Designing a minibinder against an LpdD-like chaperone-like protein

The surface this binder covers is made mostly of helices and their adjoining loops, with nonpolar side chains set among charged ones. It belongs to an LpdD-like chaperone-like domain-containing protein from Bacillota. Every structure and binding outcome described here is computed, not measured.

Target sequence: MDERIKLTQGTGKTALNYEITPVGKDILILLTGGDAHIGCTAIGDDGRLSSYTPQSHKDDALAIPLAKKVSQNLHCVCTVVAGFHLDDITREEIAEVVANAEQGMTQVLEAIEKN

Starting minibinder, 94 residues: NNSFDDQADGLPIVVPFPVYEIDENGNKVIKKEVAMFFAWLNDEETGEEYRFIFEAETEEDMKLLEEAKEMFEKYENGEITFEEYRAYLEELQQ

Computed backbone of the complex, before any changes:
């Protein structure tokens, strides 16, 4: 992969946006949705993980699986910065975000492999 | 604020990320079922936040995820206390 990749998984309020940047053989990903911000930063290294999530943020559920999966599948370092926020989010909308995150991990890997 | 701050305290979030492989016919098939579990508890009396993360890799681990849903329902309904649910989640993460 030689250039930044941008993709979106899902539609509407629960859509997730991915900005994937190559850093040599390694990968940097910015994952955002809703009111974008900086929440969790997760560093995956072929299954090894280090992360930080600021107090009161729950973006670790988005960042950690992606960092682990990308780093394991590509045998690289993958850093993910995730920030998703919706005011008054419902349990149904949370389920949509999680489903989008699951599909988004597959789409991210496929996009990187095509490049 | 992130997307989950205003939701039920202690709500389990499960993120599946199955491992795939390509079979001899070129089809993508699941090699291994994997999921990650997340839960966040806030102690209203002290203001402390607790984070619980568990990677489920085995069939036994997947059963633990179902049990966690049942335990959360008990906590949400007041059948077990904050301290009992927190202790359960600490054990699950182990």
């Amino acid at each position: 992969m030689d250039e930044r990749i941008k993709l979106t998984q899902g539609t509407g309020k629960t859509a997730l946006n991915y900005e994937i940047t190559p850093v040599g053989k390694d990968i940097l990903i910015l994952l955002t949705g809703g009111d974008a911000h900086i929440g969790c930063t997760a560093i995956g290294d072929d299954g090894r993980l280090s992360s930080y999530t600021p107090q009161s943020h729950k973006d670790d559920a988005l960042a950690i699986p992606l960092a682990k999966k990308v780093s394991q599948n590509l045998h690289c370092v993958c850093t993910v910065v995730a920030g998703f926020h919706l005011d008054d989010i419902t349990r149904e909308e949370i389920a949509e975000v999680v489903a989008n995150a699951e599909q988004g991990m597959t789409q991210v890997l496929e996009a990187i492999e095509k490049n | 604020n992130n997307s989950f701050d205003d939701q039920a305290d202690g709500l389990p979030i499960v993120v599946p990320f199955p491992v795939y492989e390509i079979d001899e016919n070129g089809n993508k098939v699941i090699k291994k079922e994997v999921a990650m579990f997340f839960a966040w508890l806030n102690d209203e009396e002290t203001g402390e936040e607790y984070r619980f993360i568990f990677e489920a890799e085995t069939e036994e681990d997947m059963k633990l995820l179902e049990e966690a849903k049942e335990m959360f329902e008990k906590y949400e309904n007041g059948e077990i206390t904050f301290e009992e649910y927190r202790a359960y989640l600490e054990e699950l993460q182990q």

The binder meets the target with an N-terminal loop, three strands and part of a helix. Each mutant is built from the parent, the best design so far, and compared with it. Swaps always refer to binder residues.

1. Q7→R changes a loop residue that grazes target I89, T90 and R91, and F38→E replaces a second-strand ring resting on target D60, A61, I64 and P65. With these swaps, predicted binding suffers badly, and the parent stays. R7 pairs with target D88, while E38 loses I64 and P65 and sits near D60. Lost packing and repulsion between the acids are likely causes.

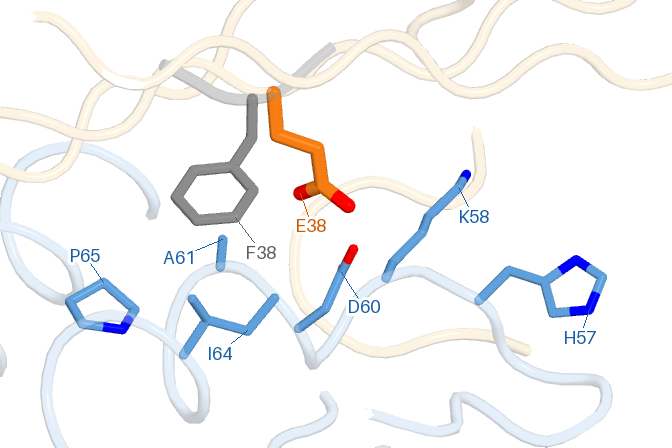
F38→E beside target D60, A61, I64 and P65, with the old side chain gray, the new one orange and target residues blue. Only one of the repeated predictions is pictured each time, with dashes for its possible hydrogen bonds; only those that persist from model to model count as bonds in the text.

2. L11→H alters a loop contact with target R91, and F17→L removes a first-strand ring lying against target K68 and K69. The mutant is predicted to be a looser binder than the parent and is dropped. H11 still touches R91, L17 meets target P65, K69 and M105, and the binder's N-terminus loses backbone hydrogen bonds. Either swap could be responsible.

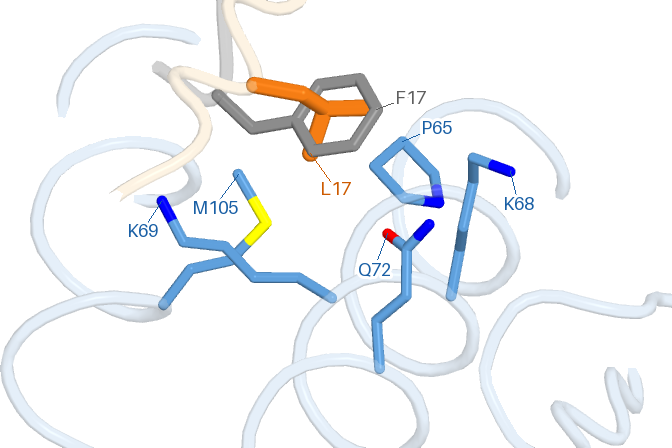
F17→L among target P65, K68, K69 and M105.

3. M36→Y changes a second-strand residue touching target I64, P65 and K68; E49→Q changes a third-strand residue hydrogen-bonded to the backbone of target S56. Together they are expected to make the binder neither tighter nor looser, so neither is kept. Y36 covers the same residues, and Q49 keeps its bond and adds one to the serine side chain. Both seem to do their predecessors' jobs.

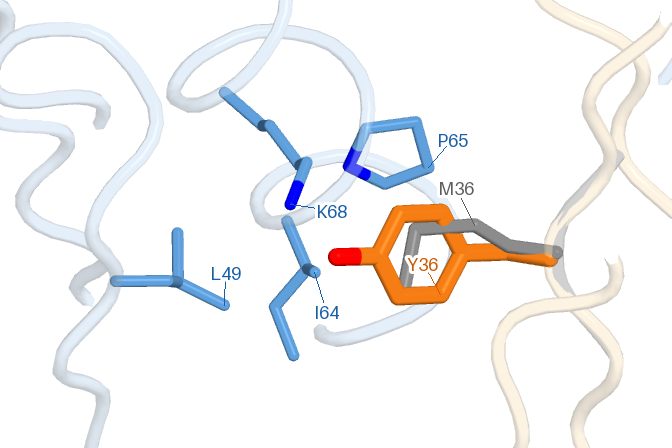
M36→Y beside target I64, P65 and K68.

4. F17→Y adds a hydroxyl to the ring on target K68 and K69, and V19→I enlarges a first-strand residue with no stable target contact. When these are modeled, the complex is stabilized, and the mutant becomes the parent. Y17 also reaches target P65 and M105, and I19 meets target K69 and Q72. Broader packing may explain the gain, though neither swap is tested alone.

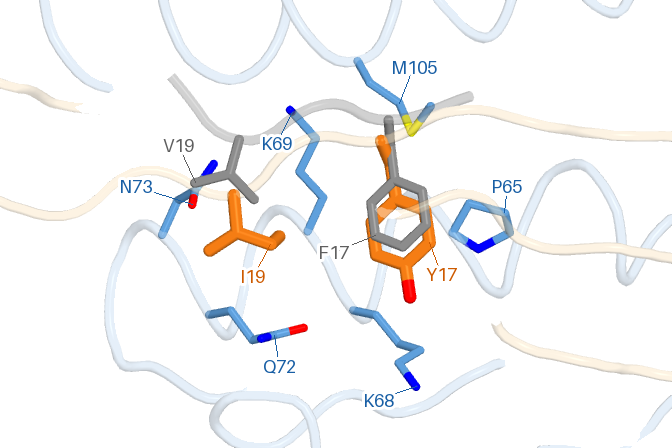
F17→Y and V19→I near target P65, K69, Q72 and M105.

5. Y17→E puts an acid in place of the ring on target P65, K68, K69 and M105, and F38→L shrinks the side chain on target D60, A61, I64 and P65. In this mutant, predicted binding is far weaker than in the parent, which stays. The model cannot place the binder reliably, so its new contacts are unknown. Removing both rings around P65 plausibly undermines the middle of the interface.

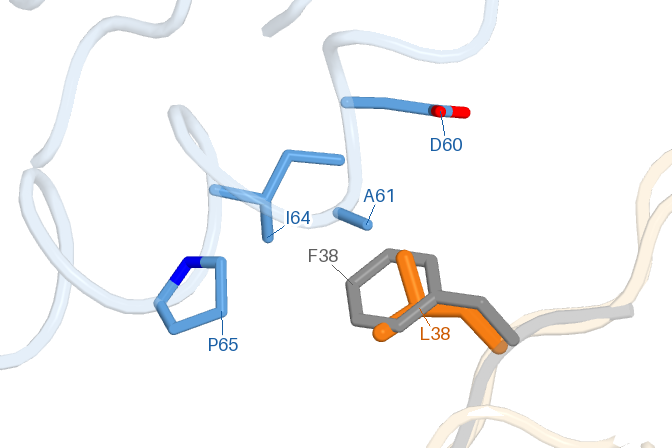
F38→L with target D60, A61, I64 and P65.

6. K28→R changes a second-strand lysine paired with target E113, and E49→Q neutralizes the acid beside target Q55 and S56. Predicted binding is essentially unaffected, and the parent remains. R28 keeps the salt bridge, and Q49 hydrogen-bonds to both Q55 and S56. Position 49 apparently works without a charge, as an amide can make similar hydrogen bonds.

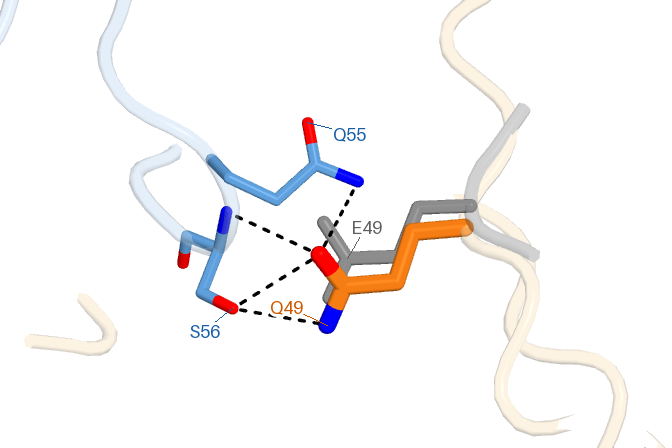
E49→Q beside target Q55 and S56.

7. A8→I enlarges a loop residue touching target K58, and P18→E replaces a first-strand proline whose backbone bonds to target K69. The result is predicted to be a tighter binder, and it becomes the parent. I8 lies against target R91, while E18 forms a salt bridge with K69 and a backbone hydrogen bond to target N73. Binder Y17 also gains a bond to target Q72. Added packing, charge pairing or a strand freed of proline's constraint could each contribute.

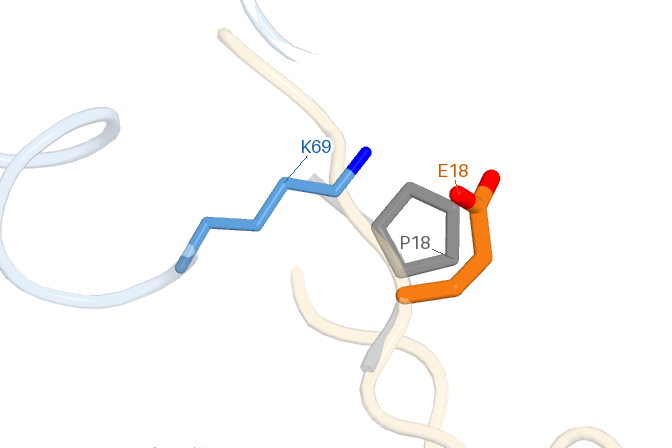
P18→E beside target K69.

8. D6→K reverses the charge of a loop residue with no lasting target contact, and I13→L reshapes a first-strand residue touching target V98. These leave predicted affinity about where it is, and neither carries forward. K6 finds no partner, while L13 touches target I94 as well as V98. This nonpolar spot seems to accept either isomer.

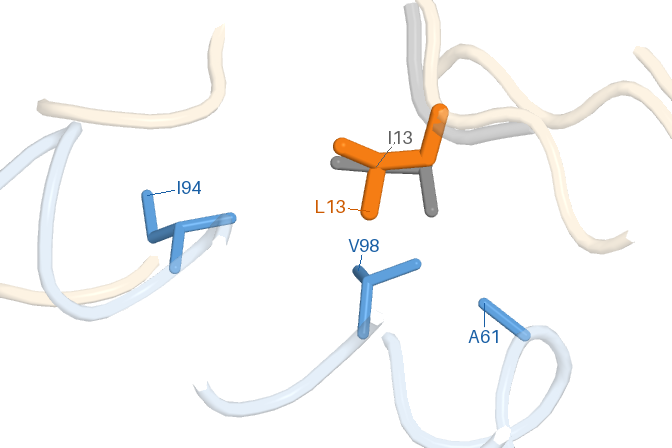
I13→L near target A61, I94 and V98.

9. S3→F replaces a loop serine hydrogen-bonded to target K58, D59 and H85, and E18→W replaces the acid paired with target K69. When the pair is modeled, the complex is about as stable as before, so the parent stays. F3 rests on target K58, F84 and H85, and W18 bonds through its backbone to target K69 and N73. Either new contacts offset the lost ones, or the salt bridge matters little.

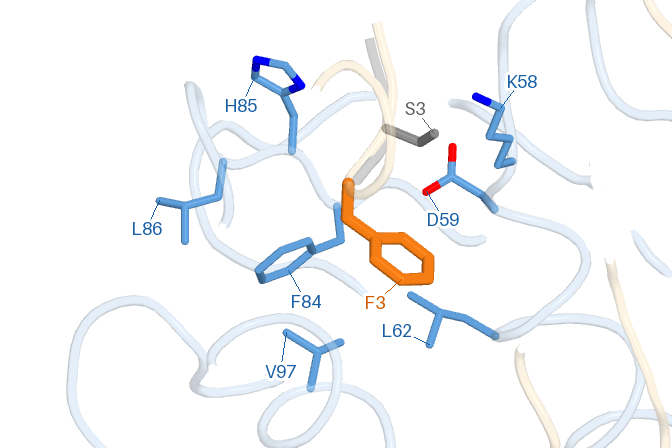
S3→F among target K58, D59, F84 and H85.

10. D6→S changes the unpartnered loop acid, and E76→Q neutralizes a helix residue paired with target R91. This mutant is predicted to bind about as strongly as the parent and is set aside. S6 makes no stable contact, and Q76 only brushes R91. The lost salt bridge seems worth little, as is common where water competes for the charges.

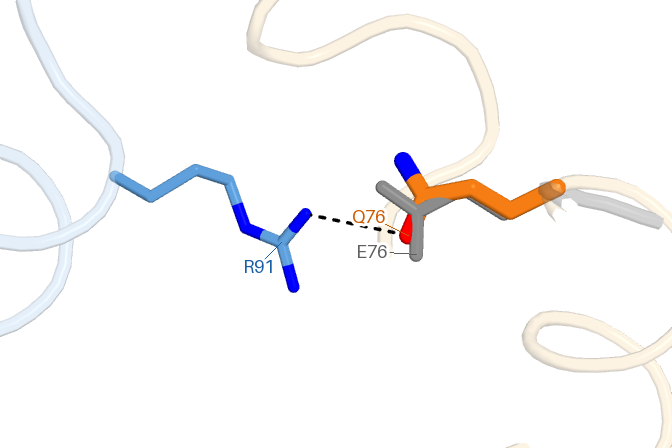
E76→Q beside target R91.

11. E18→Q removes the charge facing target K69, and F72→D replaces a helix ring that only skims target R91. Here predicted binding suffers, and both swaps are discarded. Q18 loses the salt bridge but keeps its backbone bond to target N73, while D72 has no stable target contact. Since the W18 mutant tolerates losing that bridge, suspicion falls on F72→D, perhaps through the binder's own fold, but the contacts cannot settle it.

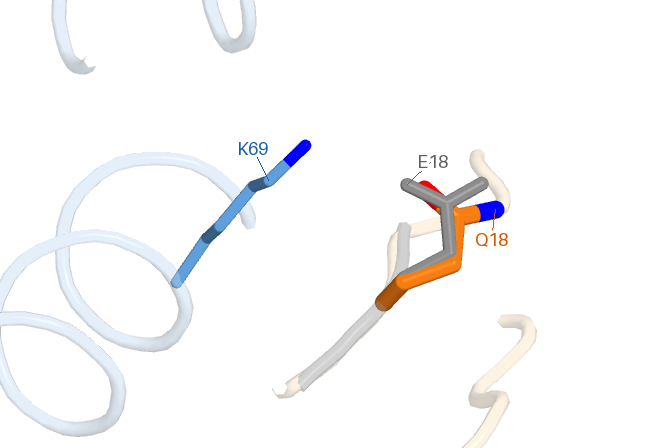
E18→Q beside target K69.

12. Y20→H changes a first-strand residue contacting target N73 and E113, and M36→E replaces the methionine on target I64, P65 and K68. The mutant's computed binding is on par with that of the parent, which is retained. H20 keeps only the backbone bond to N73. E36 gives up I64 but forms a salt bridge with K68, possibly an even trade.

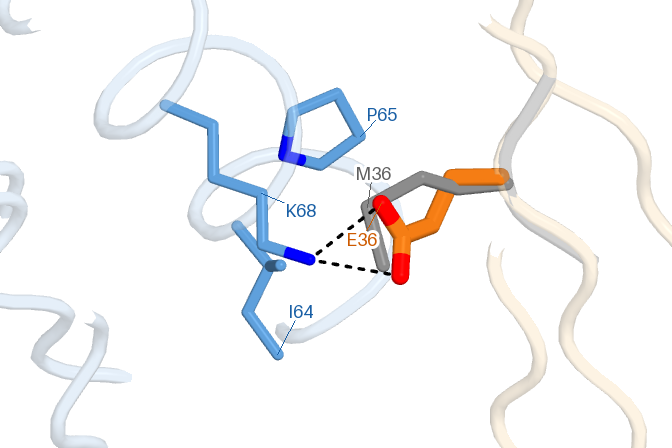
M36→E beside target I64, P65 and K68.

13. N2→L replaces a loop residue that touches target H85 and bonds to it through the backbone, and I19→V restores the original valine beside target Q72. These are expected to make the binder tighter, and the mutant becomes the parent. L2 has no stable target contact and V19 still touches Q72, so their own contacts do not explain the gain. It may be indirect: binder N1, Q7 and K32 gain hydrogen bonds to target H85, R91 and Q72, respectively.

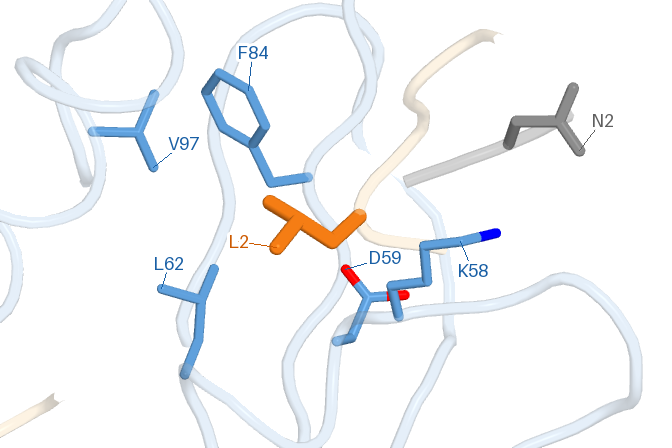
N2→L near target K58, D59, L62 and F84, with the old binder laid onto the new pose.

14. F38→Y adds a hydroxyl to the ring on target D60, A61, I64 and P65, and E55→W replaces a third-strand acid paired with target K68. When these are modeled, the complex is greatly destabilized, and the parent stays. Y38 hydrogen-bonds to D60 but loses I64 and P65, while W55 lies on I64 and K68 without the salt bridge. The lost packing echoes the E38 mutant, though tryptophan's bulk or the missing charge could also be responsible.

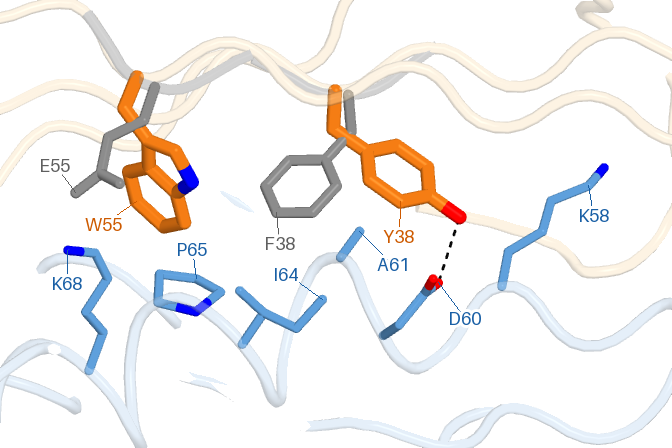
F38→Y and E55→W among target D60, A61, I64, P65 and K68.

15. V15→M lengthens a first-strand residue touching target P65, and E49→Q again alters the contact with target S56. In this mutant, binding is expected to be about as strong as in the parent, so neither swap is kept. M15 also reaches target V98, A101, E102 and M105, and Q49 preserves the bonds to S56. There seems to be room at position 15, but filling it brings no evident gain.

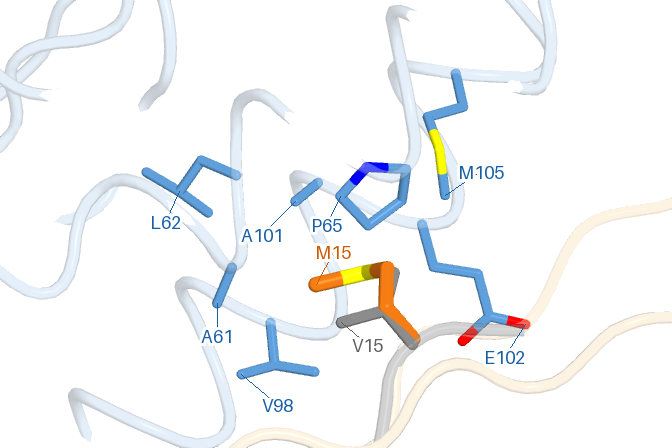
V15→M near target P65, V98, A101, E102 and M105.

16. V15→L enlarges the same valine on target P65, and Y17→F removes the hydroxyl from the tyrosine bonded to target Q72. Predicted binding is about unchanged, and the parent stands. L15 spreads across much the same surface as methionine, and F17 loses the Q72 bond but still covers target P65, K68, K69 and M105. The ring probably matters more than its hydroxyl, unless L15 masks a loss.

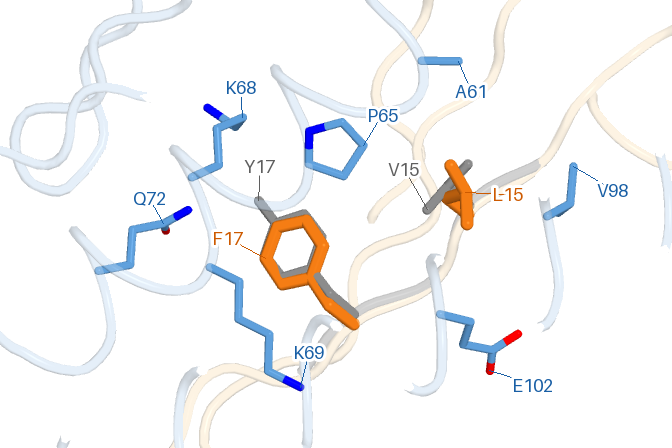
Y17→F and V15→L among target P65, K68, K69, Q72 and V98.

The best design overall is mutant 13, which carries N2→L, A8→I, F17→Y and P18→E. It is predicted to bind far better than the starting design, with a confidently modeled interface.

Final sequence: NLSFDDQIDGLPIVVPYEVYEIDENGNKVIKKEVAMFFAWLNDEETGEEYRFIFEAETEEDMKLLEEAKEMFEKYENGEITFEEYRAYLEELQQ

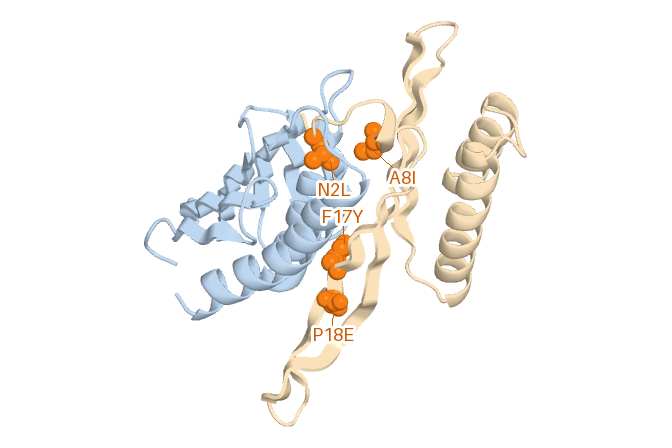
The final complex, with the target pale blue, the binder pale orange and side chains that differ from the start as orange spheres.

The predictions favor a binder that lays aromatic rings along the target helix around P65: phenylalanine at binder position 38, over target A61 and I64, and tyrosine or phenylalanine at 17, against target K68 and K69. Every large predicted loss includes a swap at 38, although always alongside another swap. Binder W40 and R51 engage target D60 in the best design, but neither is varied.

Around this center, the favored design has nonpolar residues at binder positions 8, 11, 13 and 15, backbone hydrogen bonds from 18 and 20 to target N73, and an acid at 55 facing target K68. Binder positions 6, 36, 49 and 76 appear tolerant, and extra contacts alone do not ensure better predicted binding. The predictions argue against an acid next to target D60 or giving up the ring at 17 or 38, and, less separably, against a hydroxyl at 38, tryptophan at 55 or aspartate at 72.